# Nanobody design against a DUF3263 domain-containing protein

The target was a DUF3263 domain-containing protein, with the sequence: MALGGEESEQRRRFADSLRHADVSIEELWLRYFTLGGHAGQFEVEAYIHGAIALPALQRDILAHALNERLDELHSGAPRAPYSVDSPREAPDQTPDDEAGGQAGGGPEKESGER

The starting nanobody, numbered sequentially along its chain, was: QVQLQESGGGLVQAGGSLRLSCAASGSTSSITSMGWYRQAPGKQRELVAVIIRETPAYADSVKGRFTISRDNAKNTVYLQMDSLRPEDTAVYYCNAISSSSPFEEYWGQGTQVTVSS

All structures and binding effects here are computed estimates that only experiments could confirm.

## CDR3 and the neighbouring loops

The first candidate combined Thr55Tyr, Ser101Ile, Phe103Asn and Glu105Gln. Thr55 had rested against target Phe42, Ser101 had hydrogen-bonded to target Asp22, Phe103 had covered target Leu18, Arg19 and Ile25, and Glu105 had formed a salt bridge with that arginine. Predicted binding deteriorated. No reliable pose emerged, perhaps because a hydrophobic contact and a charge pair were removed together.

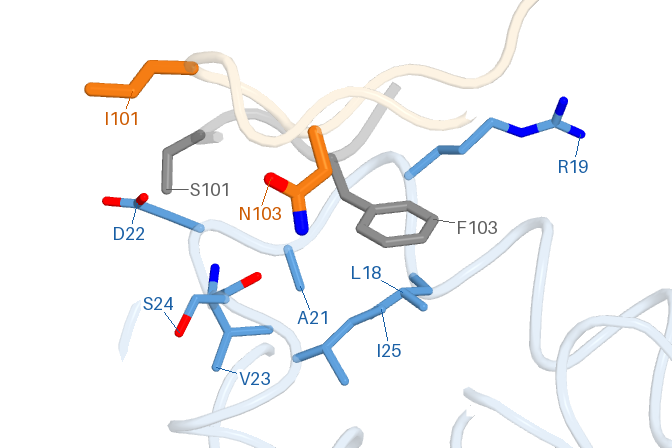
Phe103Asn and Ser101Ile overlaid on the earlier pose near target Leu18, Arg19, Asp22 and Ile25, with old side chains gray, new ones orange and target residues blue. The close-ups each come from a single predicted structure, whose polar contacts are dashed; the description keeps to bonds found in a majority of the models.

The next candidate carried Ser33Tyr, Ala57Met, Phe103Ser and Glu105Gln. Besides the same CDR3 contacts at 103 and 105, these affected Ser33's hydrogen bond to target His49 and Ala57's light contact with target Phe42 and Ala51. Put simply, the mutations were predicted to loosen binding. The pose was again uncertain, so no single mutation could be blamed.

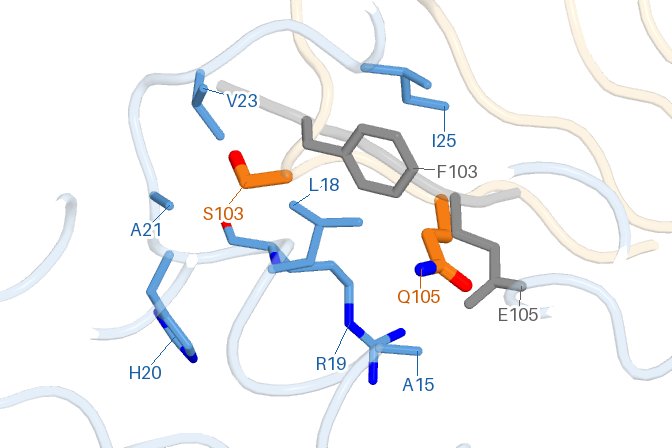
Phe103Ser and Glu105Gln overlaid on the earlier pose near target Leu18, Arg19 and Ile25.

Ile52Pro and Phe103Trp altered the isoleucine lying against target Phe42, Glu45, Ala46 and His49, along with the CDR3 ring. In the model, this variant bound less tightly than the starting design and could not be placed with confidence. Proline may have distorted CDR2, or tryptophan may have been too bulky.

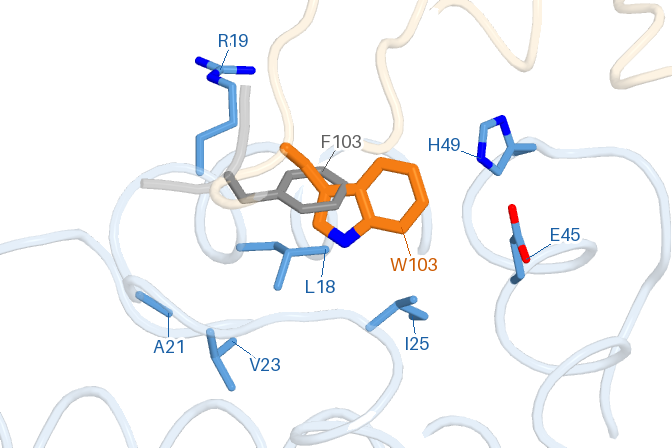
Phe103Trp beside target Leu18, Arg19, Val23 and Ile25.

Ser100Thr and Pro102Thr replaced a serine with no lasting target contact and a proline that grazed target Ala21. This pair was expected to surpass the starting design, and it became the best design so far. Thr102 settled against target Asp22, while Thr100 stayed free and Ser101 lost its hydrogen bond to Asp22. Removing the rigid proline may have let the loop fit more closely.

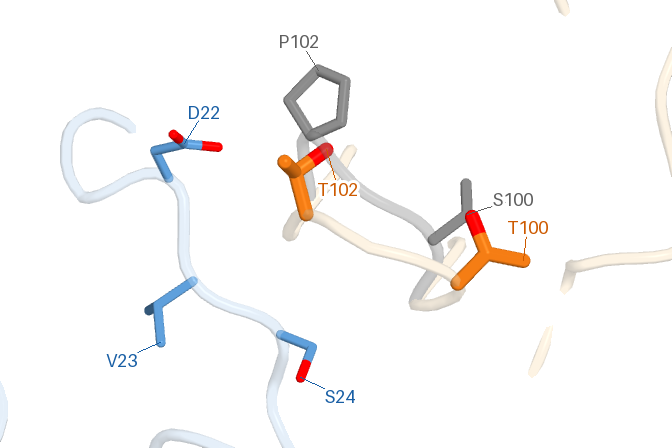
Pro102Thr and Ser100Thr near target Asp22, Val23 and Ser24, with the old binder overlaid on the new pose.

On that background came Ser101Tyr and Phe103Tyr. Ser101 now only brushed target Val23 and Ser24, while Phe103 had its earlier packing plus a backbone hydrogen bond with target Val23. Computed binding improved, and both mutations were carried forward. Tyr103 preserved those contacts and Tyr101 formed a backbone hydrogen bond with target Ser24. As the pose shifted, binder Ser99 met target Ile25 and binder Leu47 left target Gly50. Closer pairing of the two backbones plausibly explained the gain.

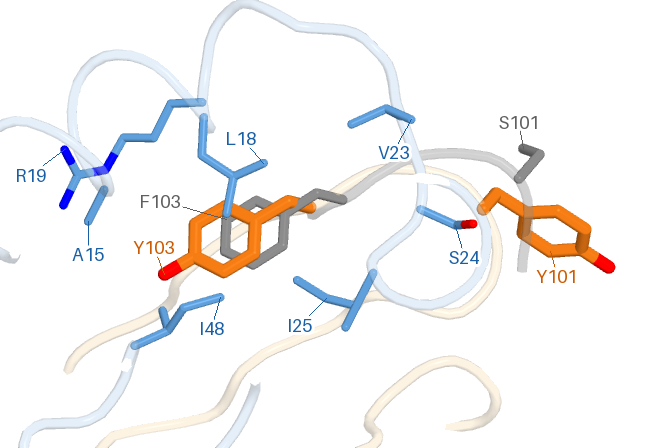
Phe103Tyr and Ser101Tyr beside target Leu18, Arg19, Val23, Ser24 and Ile25.

## The surface around target His49

Ala57Ile and Ile97Phe enlarged an alanine that skimmed target Ala51 and an isoleucine that lay against target His49. The pair was predicted to make the binder stick much less tightly. In a shifted pose, Ile57 reached target Phe42 and Phe97 touched target Ile48 and His49. These added contacts did not explain the loss.

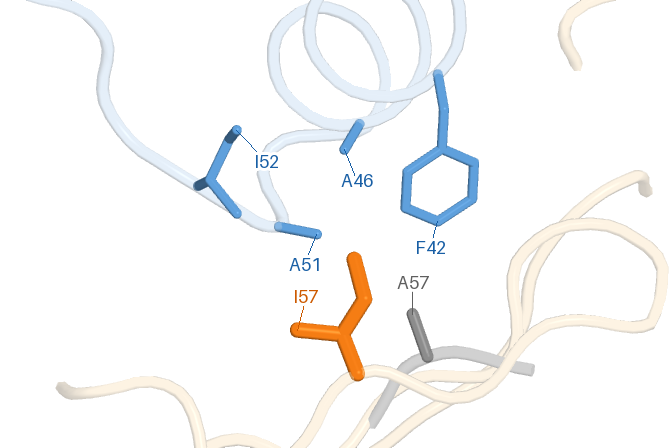
Ala57Ile near target Phe42, Ala46 and Ala51.

Ile97Phe was then paired with Arg53Gly, which removed a salt bridge to target Glu45 as well as altering the His49 contact. The variant was modelled to bind far less tightly than the best design so far. Without a dependable pose, the missing salt bridge was only a possible cause.

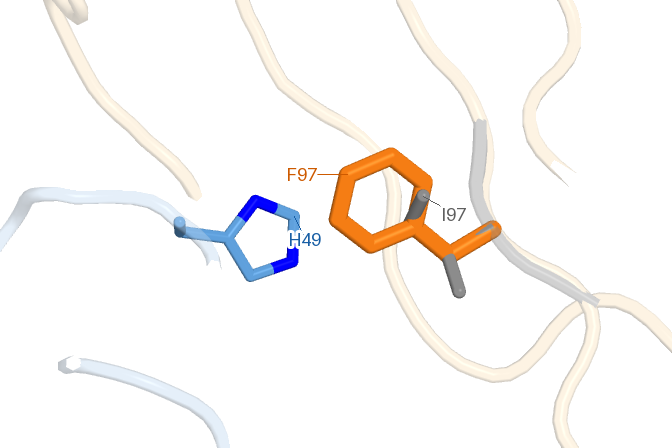
Ile97Phe overlaid on the earlier pose beside target His49.

Another candidate combined Thr32Lys, Ile97Thr, Thr102Glu and Tyr103Gly. Thr32 had grazed target Glu45, Ile97 had met target His49, Thr102 had touched target Asp22 and hydrogen-bonded to the Val23 backbone, and Tyr103 had covered the target's Leu18 patch. It was expected to fall far short of the best design so far. No convincing complex formed; lost hydrophobic surface and an acid placed near target Asp22 were both plausible reasons.

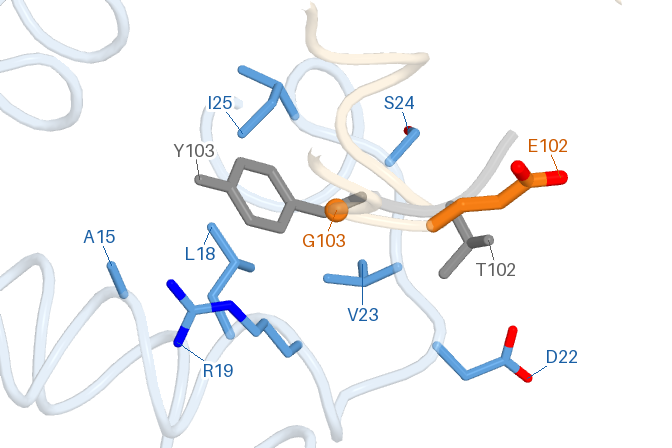
Tyr103Gly and Thr102Glu overlaid on the earlier pose near target Leu18, Arg19, Asp22 and Ile25.

Ser33Pro, Val50Ile, Thr100Val and Tyr103Gly changed two residues contacting target His49, a threonine skimming target Ser24, and the ring on the Leu18 patch. Predicted binding deteriorated sharply, and the pose was unresolved. Proline could not supply the serine's hydrogen bond, nor glycine the ring's packing, though neither effect was isolated.

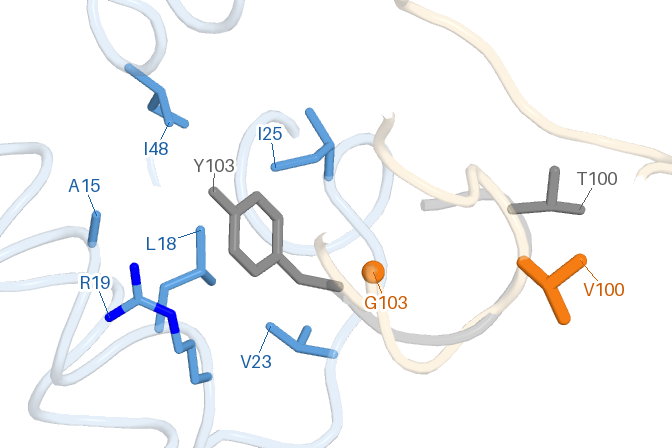
Tyr103Gly and Thr100Val overlaid on the earlier pose near target Leu18, Arg19, Val23 and Ile25.

## The loops around target Ile25 and Glu45

Glu54Gly and Tyr103Phe replaced a glutamate without a stable target contact and the tyrosine over target Leu18, Arg19 and Ile25. The variant was predicted to stick about as tightly as before and was not retained. Despite a shift in pose, Phe103 kept the packing and backbone bond, and Gly54 remained free. The tyrosine hydroxyl therefore seemed dispensable.

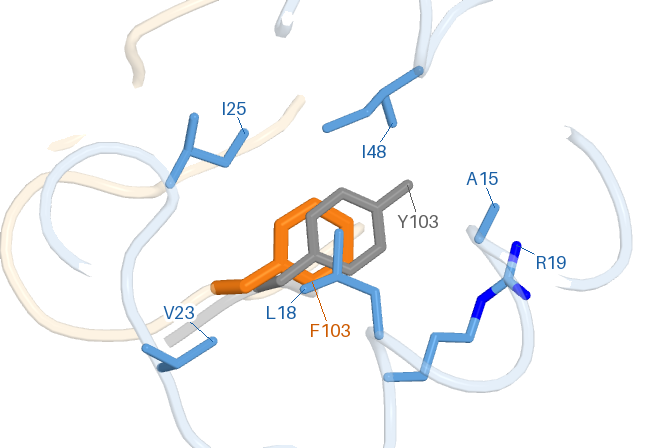
Tyr103Phe beside target Leu18, Arg19, Val23 and Ile25.

Arg53His and Thr55Phe altered the salt bridge to target Glu45 and the contact with target Phe42. In the model, this candidate bound much less tightly than the best design so far. His53 only brushed target Gln41 and Glu45, while Phe55 still met Phe42. The larger ring apparently brought nothing to offset the lost charge pair.

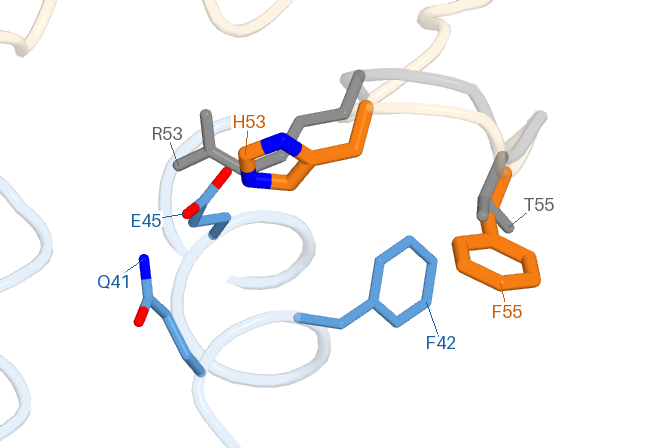
Arg53His and Thr55Phe beside target Gln41, Phe42 and Glu45.

Thr32Ser and Tyr101Leu changed the threonine grazing target Glu45 and the tyrosine whose backbone bonded to target Ser24. The variant was expected to fall short of the best design so far. Ser32 kept its light contact, but in the shifted pose Leu101 merely skimmed target Val23, Ser24 and Ile25. Since leucine offers the same backbone groups, the bond was probably lost through a change in loop position.

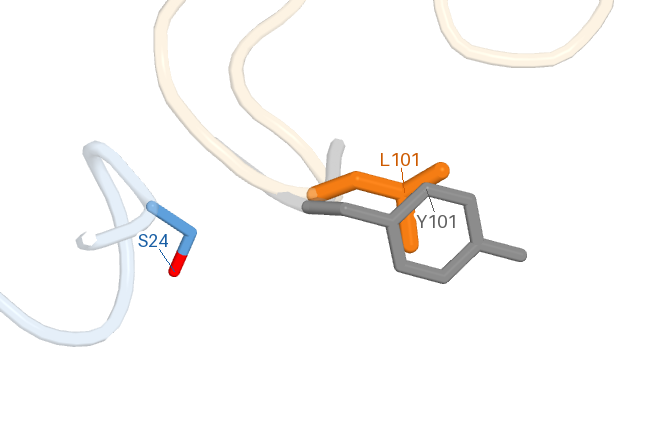
Tyr101Leu beside target Ser24.

Glu54Gly was next combined with Ile97Phe, changing the free glutamate and the isoleucine on target His49. Computed binding deteriorated. Gly54 stayed clear of the target, and Phe97 touched target Ile25 and His49. As the pose moved, binder Tyr103 lost both its Ile25 contact and its backbone bond with target Val23, suggesting that the new ring had displaced it.

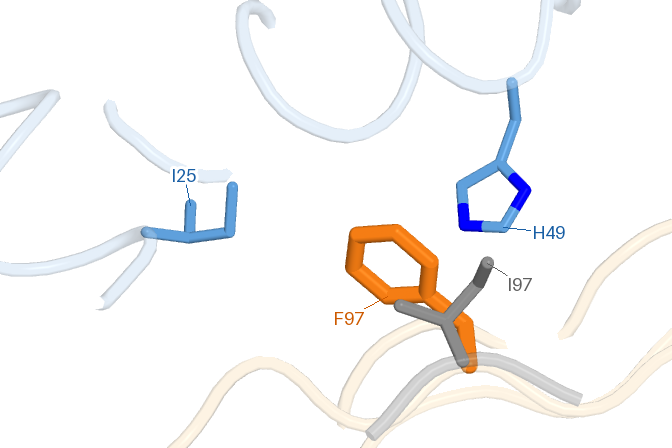
Ile97Phe beside target Ile25 and His49.

Thr32Ile and Thr100Met replaced threonines that lightly touched target Glu45 and Ser24, respectively. The pair was predicted to loosen binding greatly. The pose shifted, but Ile32 only grazed target Ile25 and Glu45, and Met100 only Ser24. Such marginal contacts left the size of the loss unexplained.

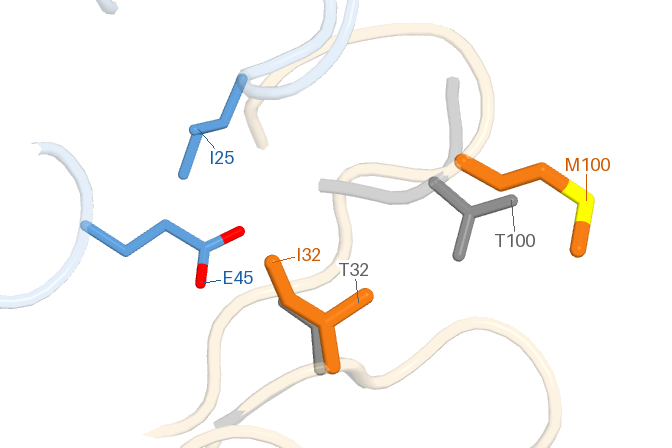
Thr32Ile and Thr100Met, with target Ile25 and Glu45.

## CDR2 and CDR3 together

Arg53Leu, Ser99Asn, Tyr103Leu and Glu105Gln affected the salt bridges to target Glu45 and Arg19, the serine against target Ile25, and the ring on the Leu18 patch. The variant was modelled to bind far less tightly than the best design so far, with no trustworthy pose. Probably too many anchoring contacts were removed at once.

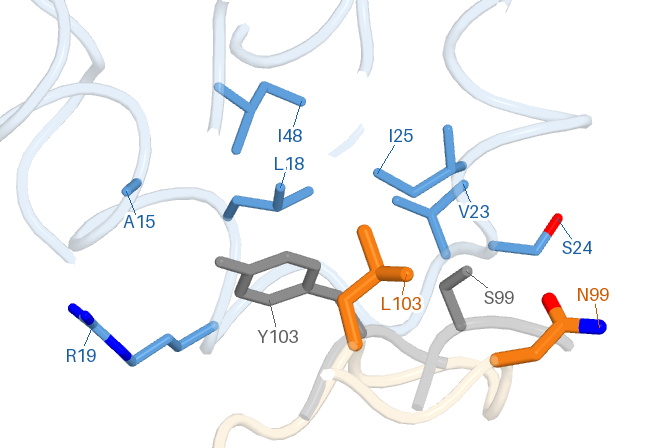
Tyr103Leu and Ser99Asn overlaid on the earlier pose near target Leu18, Arg19, Ser24 and Ile25.

Arg53Gly, Ala57Ile, Ile97Phe and Tyr103Phe were then combined. The old residues had, in order, paired with target Glu45, skimmed target Ala51, rested on target His49 and covered the Leu18 patch. This candidate was expected to surpass the best design so far by a wide margin, and it took that place.

Gly53 made no lasting contact, but in the shifted pose binder Thr32 and Ser33 both hydrogen-bonded to target Glu45. Ile57 lay against target Phe42 and Ala51, Phe97 spanned target Glu45, Ile48 and His49, and Phe103 retained the tyrosine's contacts. Binder Ser33 also packed against target His49, which binder Ile52 left. Each mutation had appeared earlier without a predicted gain, so the benefit seemed to depend on the combination. Removing the arginine may have freed Glu45 for CDR1 while the larger hydrophobic residues supported the new pose.

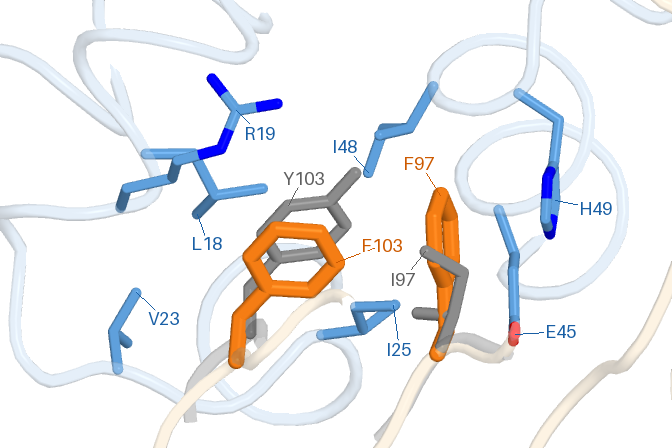
Tyr103Phe and Ile97Phe near target Leu18, Arg19, Ile25, Glu45, Ile48 and His49, with the old binder overlaid on the new pose.

From this design came Val50Pro, Ile52Asp, Thr55Ser and Tyr101Leu. Val50 had met target His49, Ile52 had covered target Phe42, Glu45 and Ala46, Thr55 had touched Phe42, and Tyr101 by now only brushed target Val23 and Ser24. Predicted binding deteriorated severely, and no reliable pose was found. Aspartate probably suited neither the hydrophobic surface nor nearby Glu45, and proline may have disturbed the strand.

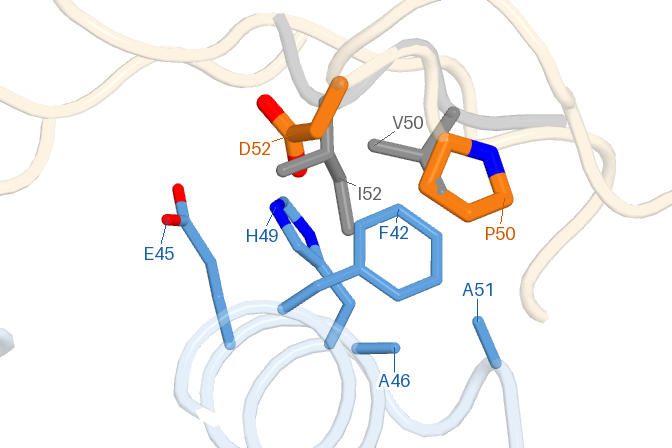
Ile52Asp and Val50Pro overlaid on the earlier pose near target Phe42, Glu45, Ala46 and His49.

## What the target wants from a binder

The best design overall carried Arg53Gly, Ala57Ile, Ile97Phe, Ser100Thr, Ser101Tyr and Pro102Thr, with position 103 restored to phenylalanine. Its interface was confidently modelled, and its predicted binding far exceeded that of the starting nanobody.

Its sequence was: QVQLQESGGGLVQAGGSLRLSCAASGSTSSITSMGWYRQAPGKQRELVAVIIGETPIYADSVKGRFTISRDNAKNTVYLQMDSLRPEDTAVYYCNAFSSTYTFEEYWGQGTQVTVSS

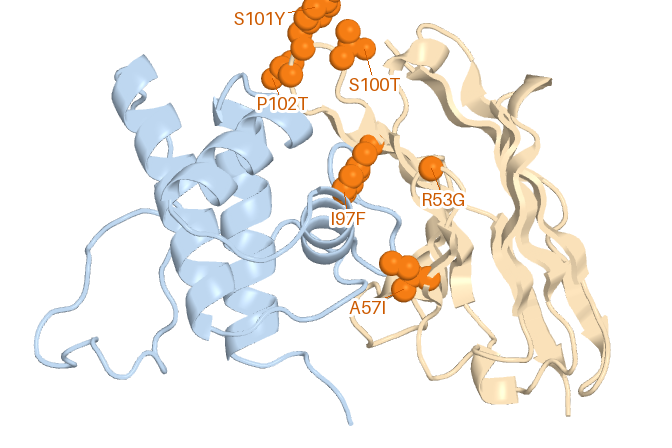
The final complex, with the target pale blue, the binder pale orange and side chains differing from the start shown as orange spheres.

Along target residues 18 to 25, the predictions favored phenylalanine or tyrosine at binder position 103, covering Leu18, Arg19 and Ile25, and binder Glu105 paired with Arg19. Binder Ser99, Thr102 and the backbone of Phe103 supplied hydrogen bonds to the target backbone. Tyrosine appeared preferable to leucine at 101, although its final contact was light.

Around target Glu45 and His49, they favored small hydroxyl-bearing residues at binder positions 32 and 33, with framework Tyr37 also bonding to His49. Binder Leu47, Val50, Ile52, Thr55, Ile57 and Phe97 provided largely hydrophobic packing across target Phe42, Ala46, Ile48, His49 and Ala51. Ile57 and Phe97 were favored only together with Gly53 and Phe103; in every other combination tried, they accompanied predicted losses, as did removing Arg53.

The predictions argued against small or non-aromatic residues at binder position 103, neutralizing Glu105, prolines at 33, 50 or 52, and acids at 52 or 102. Because all of these were tested alongside other mutations, their individual costs remained inferred.